# Fitting a nanobody to a GntR family regulator

The starting design is a 120-residue nanobody (VHH) set against a GntR family transcriptional regulator from Lactobacillaceae. Nothing here was measured: every structure and outcome comes from computational prediction.

Target sequence: MEFKDNIPIYLQIEDLIRNNIVNNEYHLGDKIPSVRELSLELSVNINTVQKAISNLVDDGIVITKRGQGNFVTEDVSVIDKLRDDQIHEIVEEMYYALSALNLDNDQIISKVKTYIEKKGELKNGKRNRNKGFIIQ

Starting nanobody: EVQLVESGGGLVQAGGSLRLSCAASGFTVGYRRMYWYRQAPGKEREWVAAISRSGTTNYADSVKGRFTISRDNSKNTVYLQMNSLKPEDTAVYYCNVSRPGFLGPPEDYWGQGTQVTVSS

In silico complex, binder last:
């Protein structure tokens, strides 16, 4: 893994762990790799990893179980918040990218709507969605 | 378009205080990690402080206990309160946000900076 030079590494480790939770690489209550394991895997100083984990514990995203390690929270609302925040960032990035092509708000909505309608027209509930090739 | 406009810099005696502001447009401040950086003459730009989406703050060791980052989401603005200023705090201070890379490569946006000069 390659870290950006101008951002503190521990903040980037925090984001990595958040993303793994949101994308279901880690699930509610899952054990997170130990500080030592993360240090080796990421080639990062143990203290930097510990800082990242401590910050996630302070945010309620990670729970430390004494003598057992660090775990993803079992609090569904915390995970829902993380997911909602990422959805907002994706939508904002999309809005920005389309606005940079000189689309106004109505045009952006229209383009997104048309695309979604085309995807949903997997022969309007007649296709086996999510597996194999989706046709026009 | 993303824009960041810093203000509040100036000349201050050692031990004094300044409050920097970063007015943002083109995105929602409360949904992004926001950063302050500084660049002293002849030195590389260095990280100073960050505020997360949840409001958690982080600081470089050199400013911890003296600087406070905060935000006002209703004004879409981030602040840096600088107390107990030292001559080594003299630098141009920059506000920063990263555009996420979900749809393409991430981009960093920077303001023009505001000069802080701390006289001994």
């Amino acid at each position: 893994m390659e870290f950006k030079d101008n951002i503190p590494i521990y903040l980037q480790i925090e984001d990595l762990i958040r993303n793994n939770i949101v994308n279901n690489e880690y699930h509610l209550g899952d054990k997170i790799p130990s500080v030592r394991e993360l240090s080796l895997e990421l080639s990062v100083n143990i203290n930097t990893v510990q800082k990242a984990i401590s910050n996630l514990v302070d945010d309620g995203i990670v729970i430390t179980k004494r003598g057992q390690g660090n775990f993803v929270t079992e609090d569904v609302s915390v995970i829902d918040k993380l997911r909602d925040d990422q959805i907002h960032e994706i939508v904002e990035e999309m809005y920005y990218a389309l606005s940079a092509l000189n689309l106004d708000n109505d045009q952006i909505i229209s383009k997104v709507k048309t695309y979604i309608e085309k995807k949903g027209e997997l022969k309007n509930g007649k296709r086996n969605r999510n597996k194999g090739f989706i046709i026009q | 378009e993303v824009q960041l406009v810093e203000s509040g810099g100036g000349l201050v005696q050692a031990g004094g205080s300044l409050r920097l502001s970063c007015a943002a447009s083109g995105f929602t401040v409360g949904y992004r990690r926001m950063y302050w950086y500084r660049q002293a003459p002849g030195k590389e730009r260095e990280w100073v402080a960050a505020i997360s989406r949840s409001g958690t703050t982080n600081y470089a060791d050199s400013v911890k206990g003296r600087f406070t980052i905060s935000r006002d989401n209703s004004k879409n603005t981030v602040y840096l309160q600088m107390n107990s200023l030292k001559p080594e705090d003299t630098a141009v201070y920059y506000c920063n946000v990263s555009r996420p890379g979900f749809l393409g490569p991430p981009e960093d946006y920077w303001g023009q900076g505001t000069q802080v000069t701390v006289s001994s």

Numbering runs sequentially along each chain and follows no antibody scheme.

The nanobody spans two areas of the target. Along an acidic helix, binder Y31 rests on target H88, binder R32 and R53 form salt bridges with target E92 and E89 respectively, and binder F102 and L103 lie against target E93. Near the target's N-terminus, binder Y35, Y37 and W47 cover target N6 to P8, while binder R33 and D108 pair with target D15 and K4.

Each candidate makes one edit to the reference, the best design so far, and is compared with it. All edits are in the binder.

## Side chains of CDR1 and CDR2

Is binding to the target preserved in the R33Q candidate? Yes, it is predicted to be essentially preserved, and the reference stays. In CDR1, R33 lies against target L11 and forms a salt bridge with D15, but it also sits near the target's positive R18. Glutamine only grazes L11 and D15. Elsewhere, binder R99 gains contact with target E93, and binder R53 is no longer close to R18. These changes and the relief of repulsion may offset the lost salt bridge.

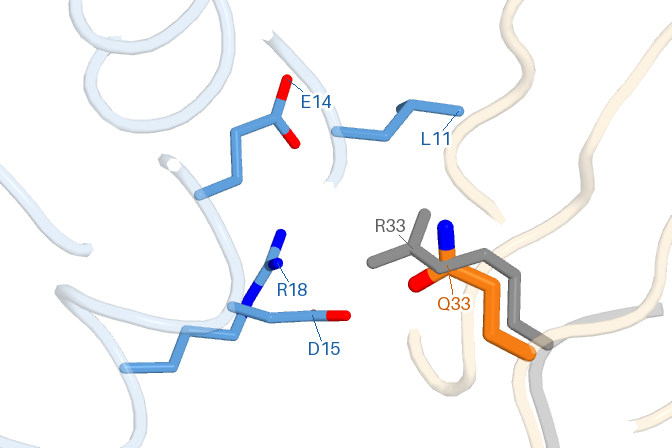
R33Q, with the old side chain in gray, the new one in orange, and target L11, E14, D15 and R18 in blue. Throughout, dashed lines are the polar contacts of just the one model drawn; a bond that most other predictions lack is treated as absent in the text.

Does Y31D cost us anything in binding? Yes, predicted binding falls, and the edit is dropped. The CDR1 tyrosine rests against target H88, whereas the aspartate cannot be placed reliably. Trading a broad ring for a short, negative side chain probably suits this acidic helix poorly.

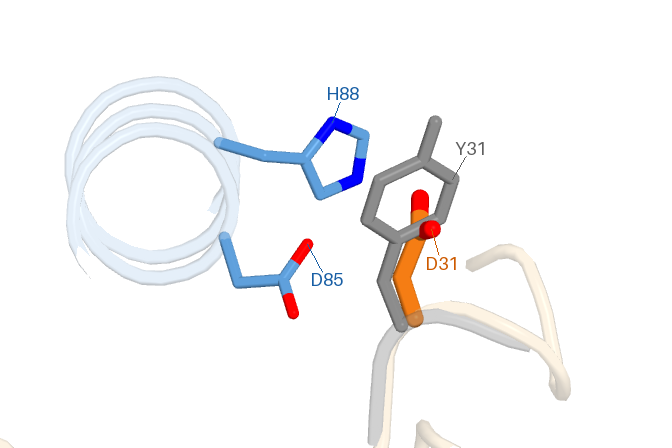
Y31D, overlaid on the reference pose, with target D85 and H88.

Does binding get worse or better with N58L? Worse, according to the prediction, so the reference is unchanged. In CDR2, N58 sits against target Y10 and hydrogen bonds to target N55. The leucine's position is uncertain, but its side chain cannot make hydrogen bonds, which may explain the loss.

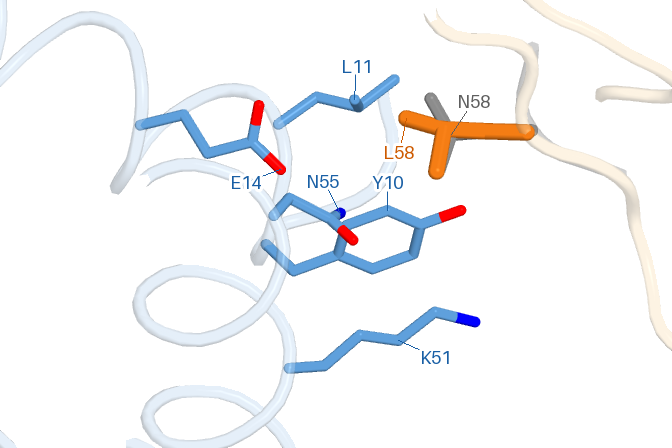
N58L with target Y10, L11, E14, K51 and N55.

## Around target E92 and E93

Is binding preserved with G104R? Yes, computed binding is about the same, and the edit is not carried forward. The CDR3 glycine only brushes target E93, and arginine makes similarly faint contact with target E93 and A97. No salt bridge appears, so merely placing a positive charge near an acid seems insufficient.

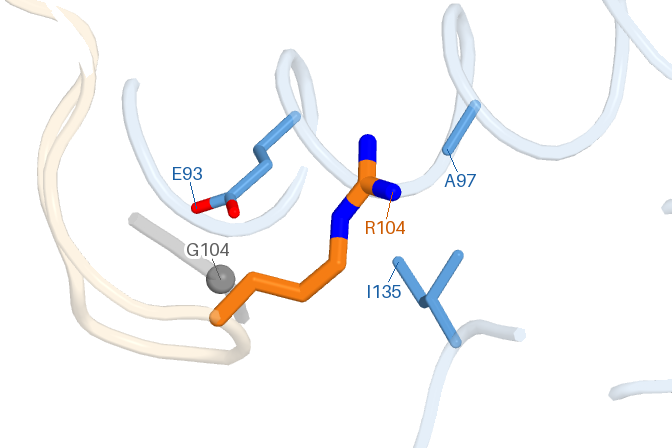
G104R with target E93, A97 and I135.

Does F27N cost any binding? Yes, binding is predicted to weaken, so F27 stays. This CDR1 phenylalanine hardly meets target E92 and Y96, and the asparagine has no dependable placement. Such light contacts do not explain the loss, though the ring may help hold the loop in shape.

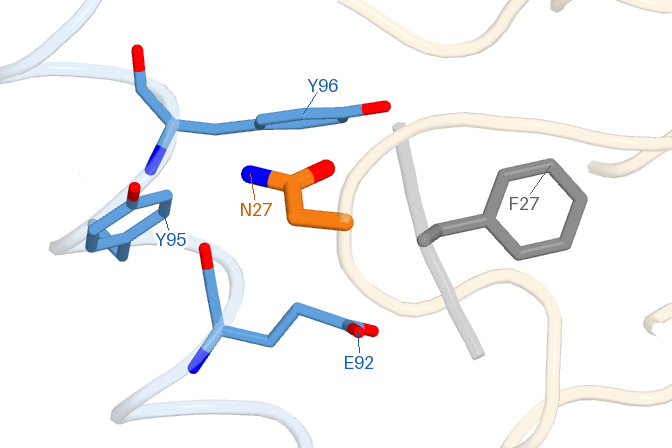
F27N, overlaid on the reference pose, with target E92, Y95 and Y96.

Is binding worse or better with G101R? Most likely neither: the prediction is about level, and the reference stands. G101 in CDR3 skims target E93, and where the arginine would sit is unclear. There is no sign that it finds a useful acidic partner.

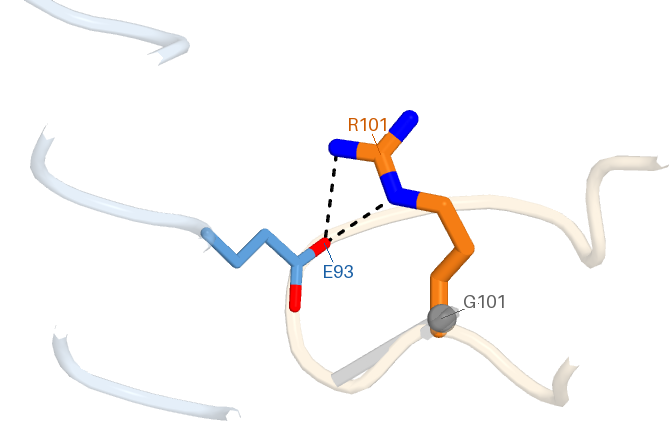
G101R with target E93.

## CDR2 beside target Y10

Is binding preserved in the N58D candidate? It is predicted to be preserved and improved, and this candidate becomes the reference. Asparagine lies against target Y10 and hydrogen bonds to target N55. Aspartate hydrogen bonds to Y10 instead and fits against both Y10 and L11, despite the target's negative E14 nearby. Taken with the leucine result, this suggests that the site favors a compact hydrogen bond acceptor.

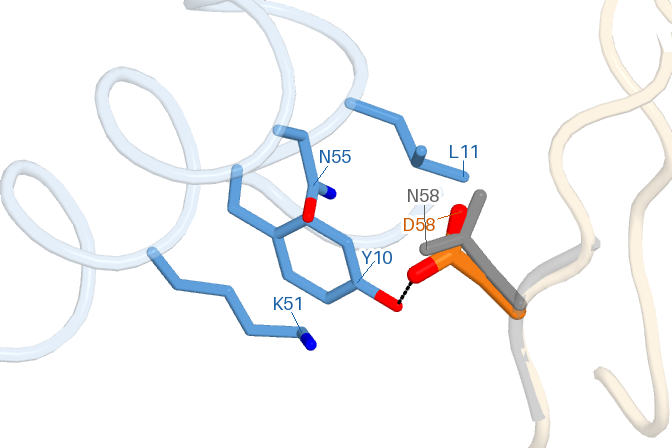
N58D with target Y10, L11, K51 and N55.

## Along the target from D85 to Y96

Does Y31F cost us anything? Yes, modelled binding is weaker than for the N58D reference, so tyrosine stays. Both rings rest against target D85 and H88, leaving the difference unexplained by the contacts. The edit removes only a hydroxyl, which may suit these polar surroundings better than a bare ring edge does.

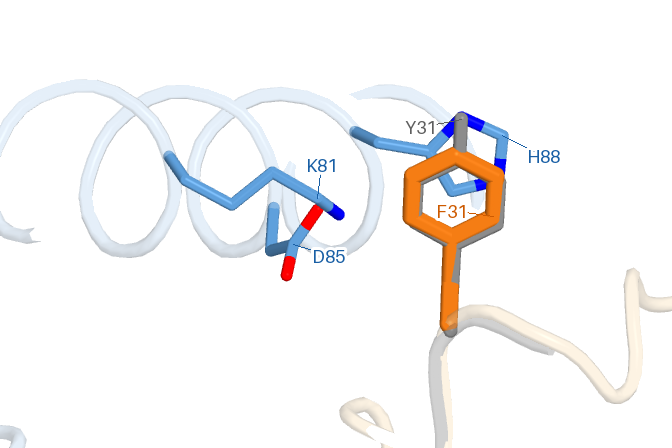
Y31F with target K81, D85 and H88.

Does binding get worse or better with F27K? Far worse, by prediction, and the edit is discarded. Phenylalanine again makes only glancing contact with target E92 and Y96, and the lysine cannot be located with confidence. Both a neutral polar replacement and a charged one fare poorly, consistent with a hydrophobic ring supporting CDR1.

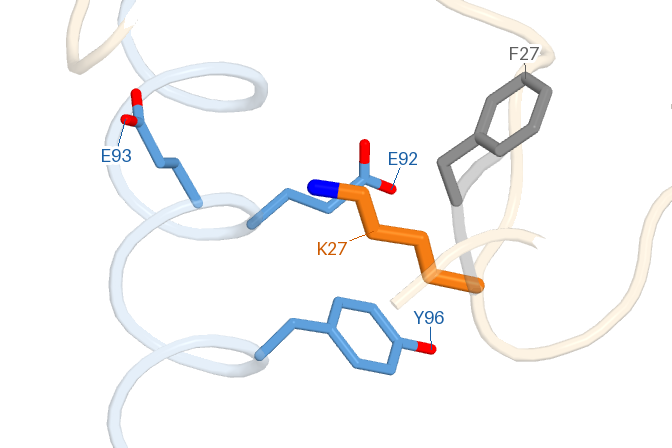
F27K, overlaid on the reference pose, with target E92, E93 and Y96.

Is binding preserved with L103N? No, it is predicted to be reduced, and the reference keeps its leucine. L103 in CDR3 nestles against target E93 and M94, with a backbone hydrogen bond to E93. The arrangement with asparagine is uncertain, but a smaller, polar side chain plausibly gives up useful nonpolar packing.

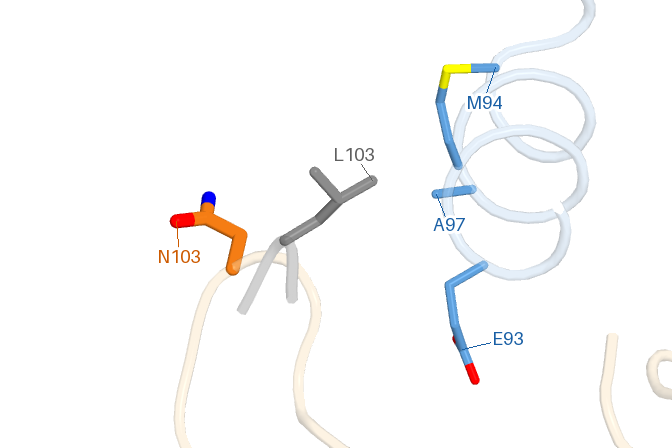
L103N with target E93, M94 and A97.

Is there a cost to Y31H? Yes, expected binding drops, and the reference is retained. Tyrosine lies against target D85 and H88, while histidine takes no clear position. Aspartate, phenylalanine and histidine all fall short, suggesting that the large ring and its hydroxyl matter together.

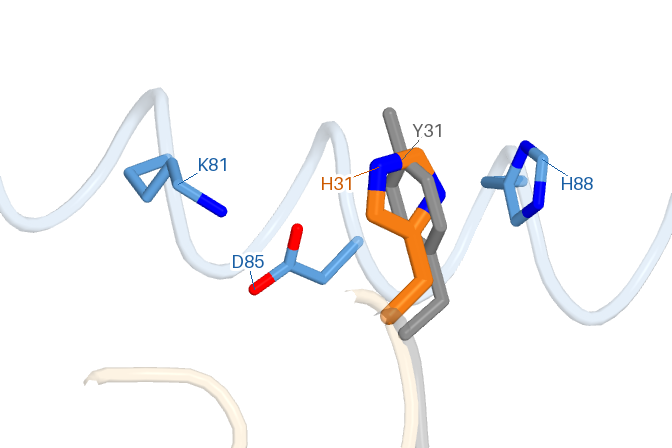
Y31H with target K81, D85 and H88.

Which way does binding move with G26M? It is predicted to improve, and G26M joins N58D in the reference. Just before the edit, this CDR1 glycine makes only slight contact with target E92 and Y96. Methionine settles against Y96, and the gain probably comes from laying a flexible, nonpolar side chain on that aromatic ring.

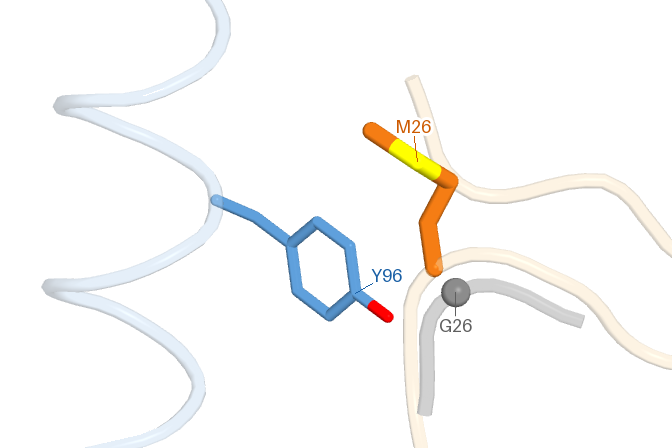
G26M with target Y96.

## Charged positions in the binder's loops

Is binding preserved in the R33I candidate? No, computed binding is reduced, so R33 stays. In this reference, arginine contacts target L11 and forms salt bridges with E14 and D15, while isoleucine keeps only the L11 contact. The pose also shifts: binder T28, Y31 and R32 gain contacts along the acidic helix, but binder Y37 loses its hold on target N6.

Glutamine gave up a salt bridge without penalty in an earlier reference, so charge may not be the whole explanation. A branched, nonpolar side chain may simply fit this polar patch less well.

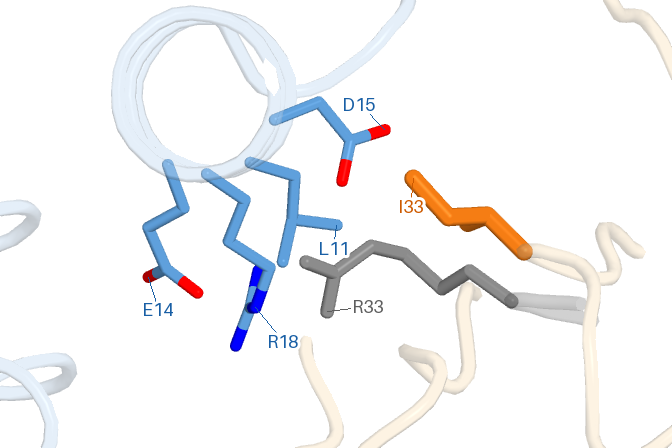
R33I with target L11, E14, D15 and R18.

Does R53S cost us any binding? No, it brings a large predicted gain and is carried into the reference. In CDR2, R53 leans on target D85 and forms a salt bridge with E89, but lies close to the target's positive R18. Serine only brushes D85. Meanwhile, binder W47 gains packing against target L11, and binder S98 hydrogen bonds to target K4. Removing bulk and repulsion probably lets the nanobody seat better, outweighing the lost salt bridge.

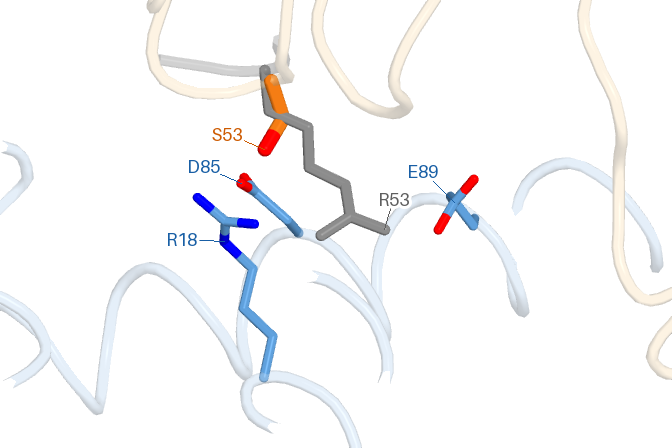
R53S with target R18, D85 and E89.

Does binding get worse or better with E107Y? Better, the prediction says, and this candidate becomes the reference. The CDR3 glutamate has no consistent target contact, whereas tyrosine hydrogen bonds to target E89. Binder R32 gains salt bridges with target E92 and E93, as does binder R99 with E89. In exchange, binder S98 loses its bond to target K4, and binder F102 leaves target Q86 and E89. Replacing a negative charge with a hydrogen bond donor plausibly suits this acidic surface.

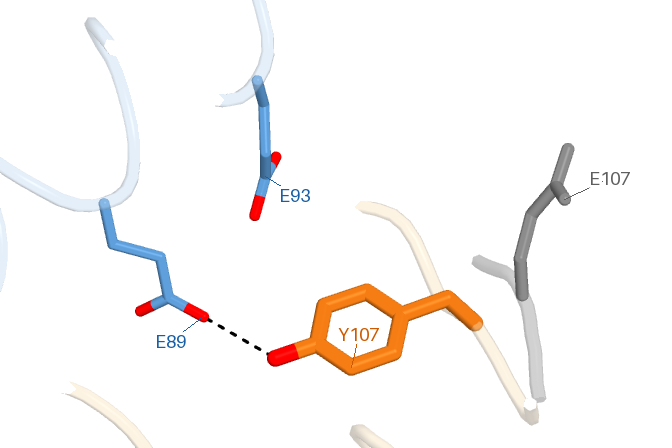
E107Y with target E89 and E93.

## The whole interface

The best design combines G26M, R53S, N58D and E107Y. It is predicted to bind far better than the starting design, and its interface is modelled with confidence.

Final nanobody: EVQLVESGGGLVQAGGSLRLSCAASMFTVGYRRMYWYRQAPGKEREWVAAISSSGTTDYADSVKGRFTISRDNSKNTVYLQMNSLKPEDTAVYYCNVSRPGFLGPPYDYWGQGTQVTVSS

The tip of CDR3 now sits differently. Binder F102 lies against target M1, E2, F3, Q12 and L16, and binder L103 against target D15 and N19, so their early contacts around target E93 are not fixed features of the site.

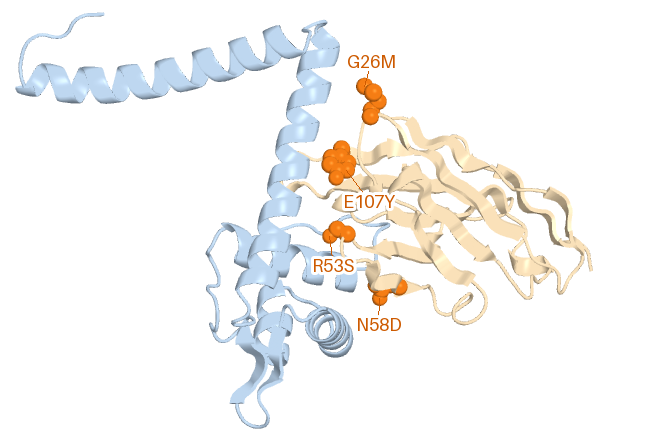
The final complex, with the target in pale blue, the binder in pale orange, and the side chains from G26M, R53S, N58D and E107Y as orange spheres.

## What this target wants from a binder

Along the target's acidic helix, the predictions favor methionine at binder position 26 against target Y96, tyrosine at 31 against target D85 and H88, and tyrosine at 107 to bond with target E89. Binder R32 and R99 supply the complementary charge, though neither was edited.

Near the target's N-terminus, they favor aspartate at binder position 58 and a long polar side chain, such as arginine or glutamine, at 33. Binder Y35, Y37, W47 and F102 provide aromatic packing, and binder D108 pairs with target K4, roles inferred from contacts alone. At binder position 53, a small, neutral serine is strongly favored over an arginine close to target R18.

The predictions argue against polar replacements for binder F27 or L103, against the tested substitutes for Y31, and against branched nonpolar side chains at 33 or 58. Adding arginine at 101 or 104 brings no predicted benefit, so a binder charge is best judged by the partners it actually reaches and the like charges it approaches.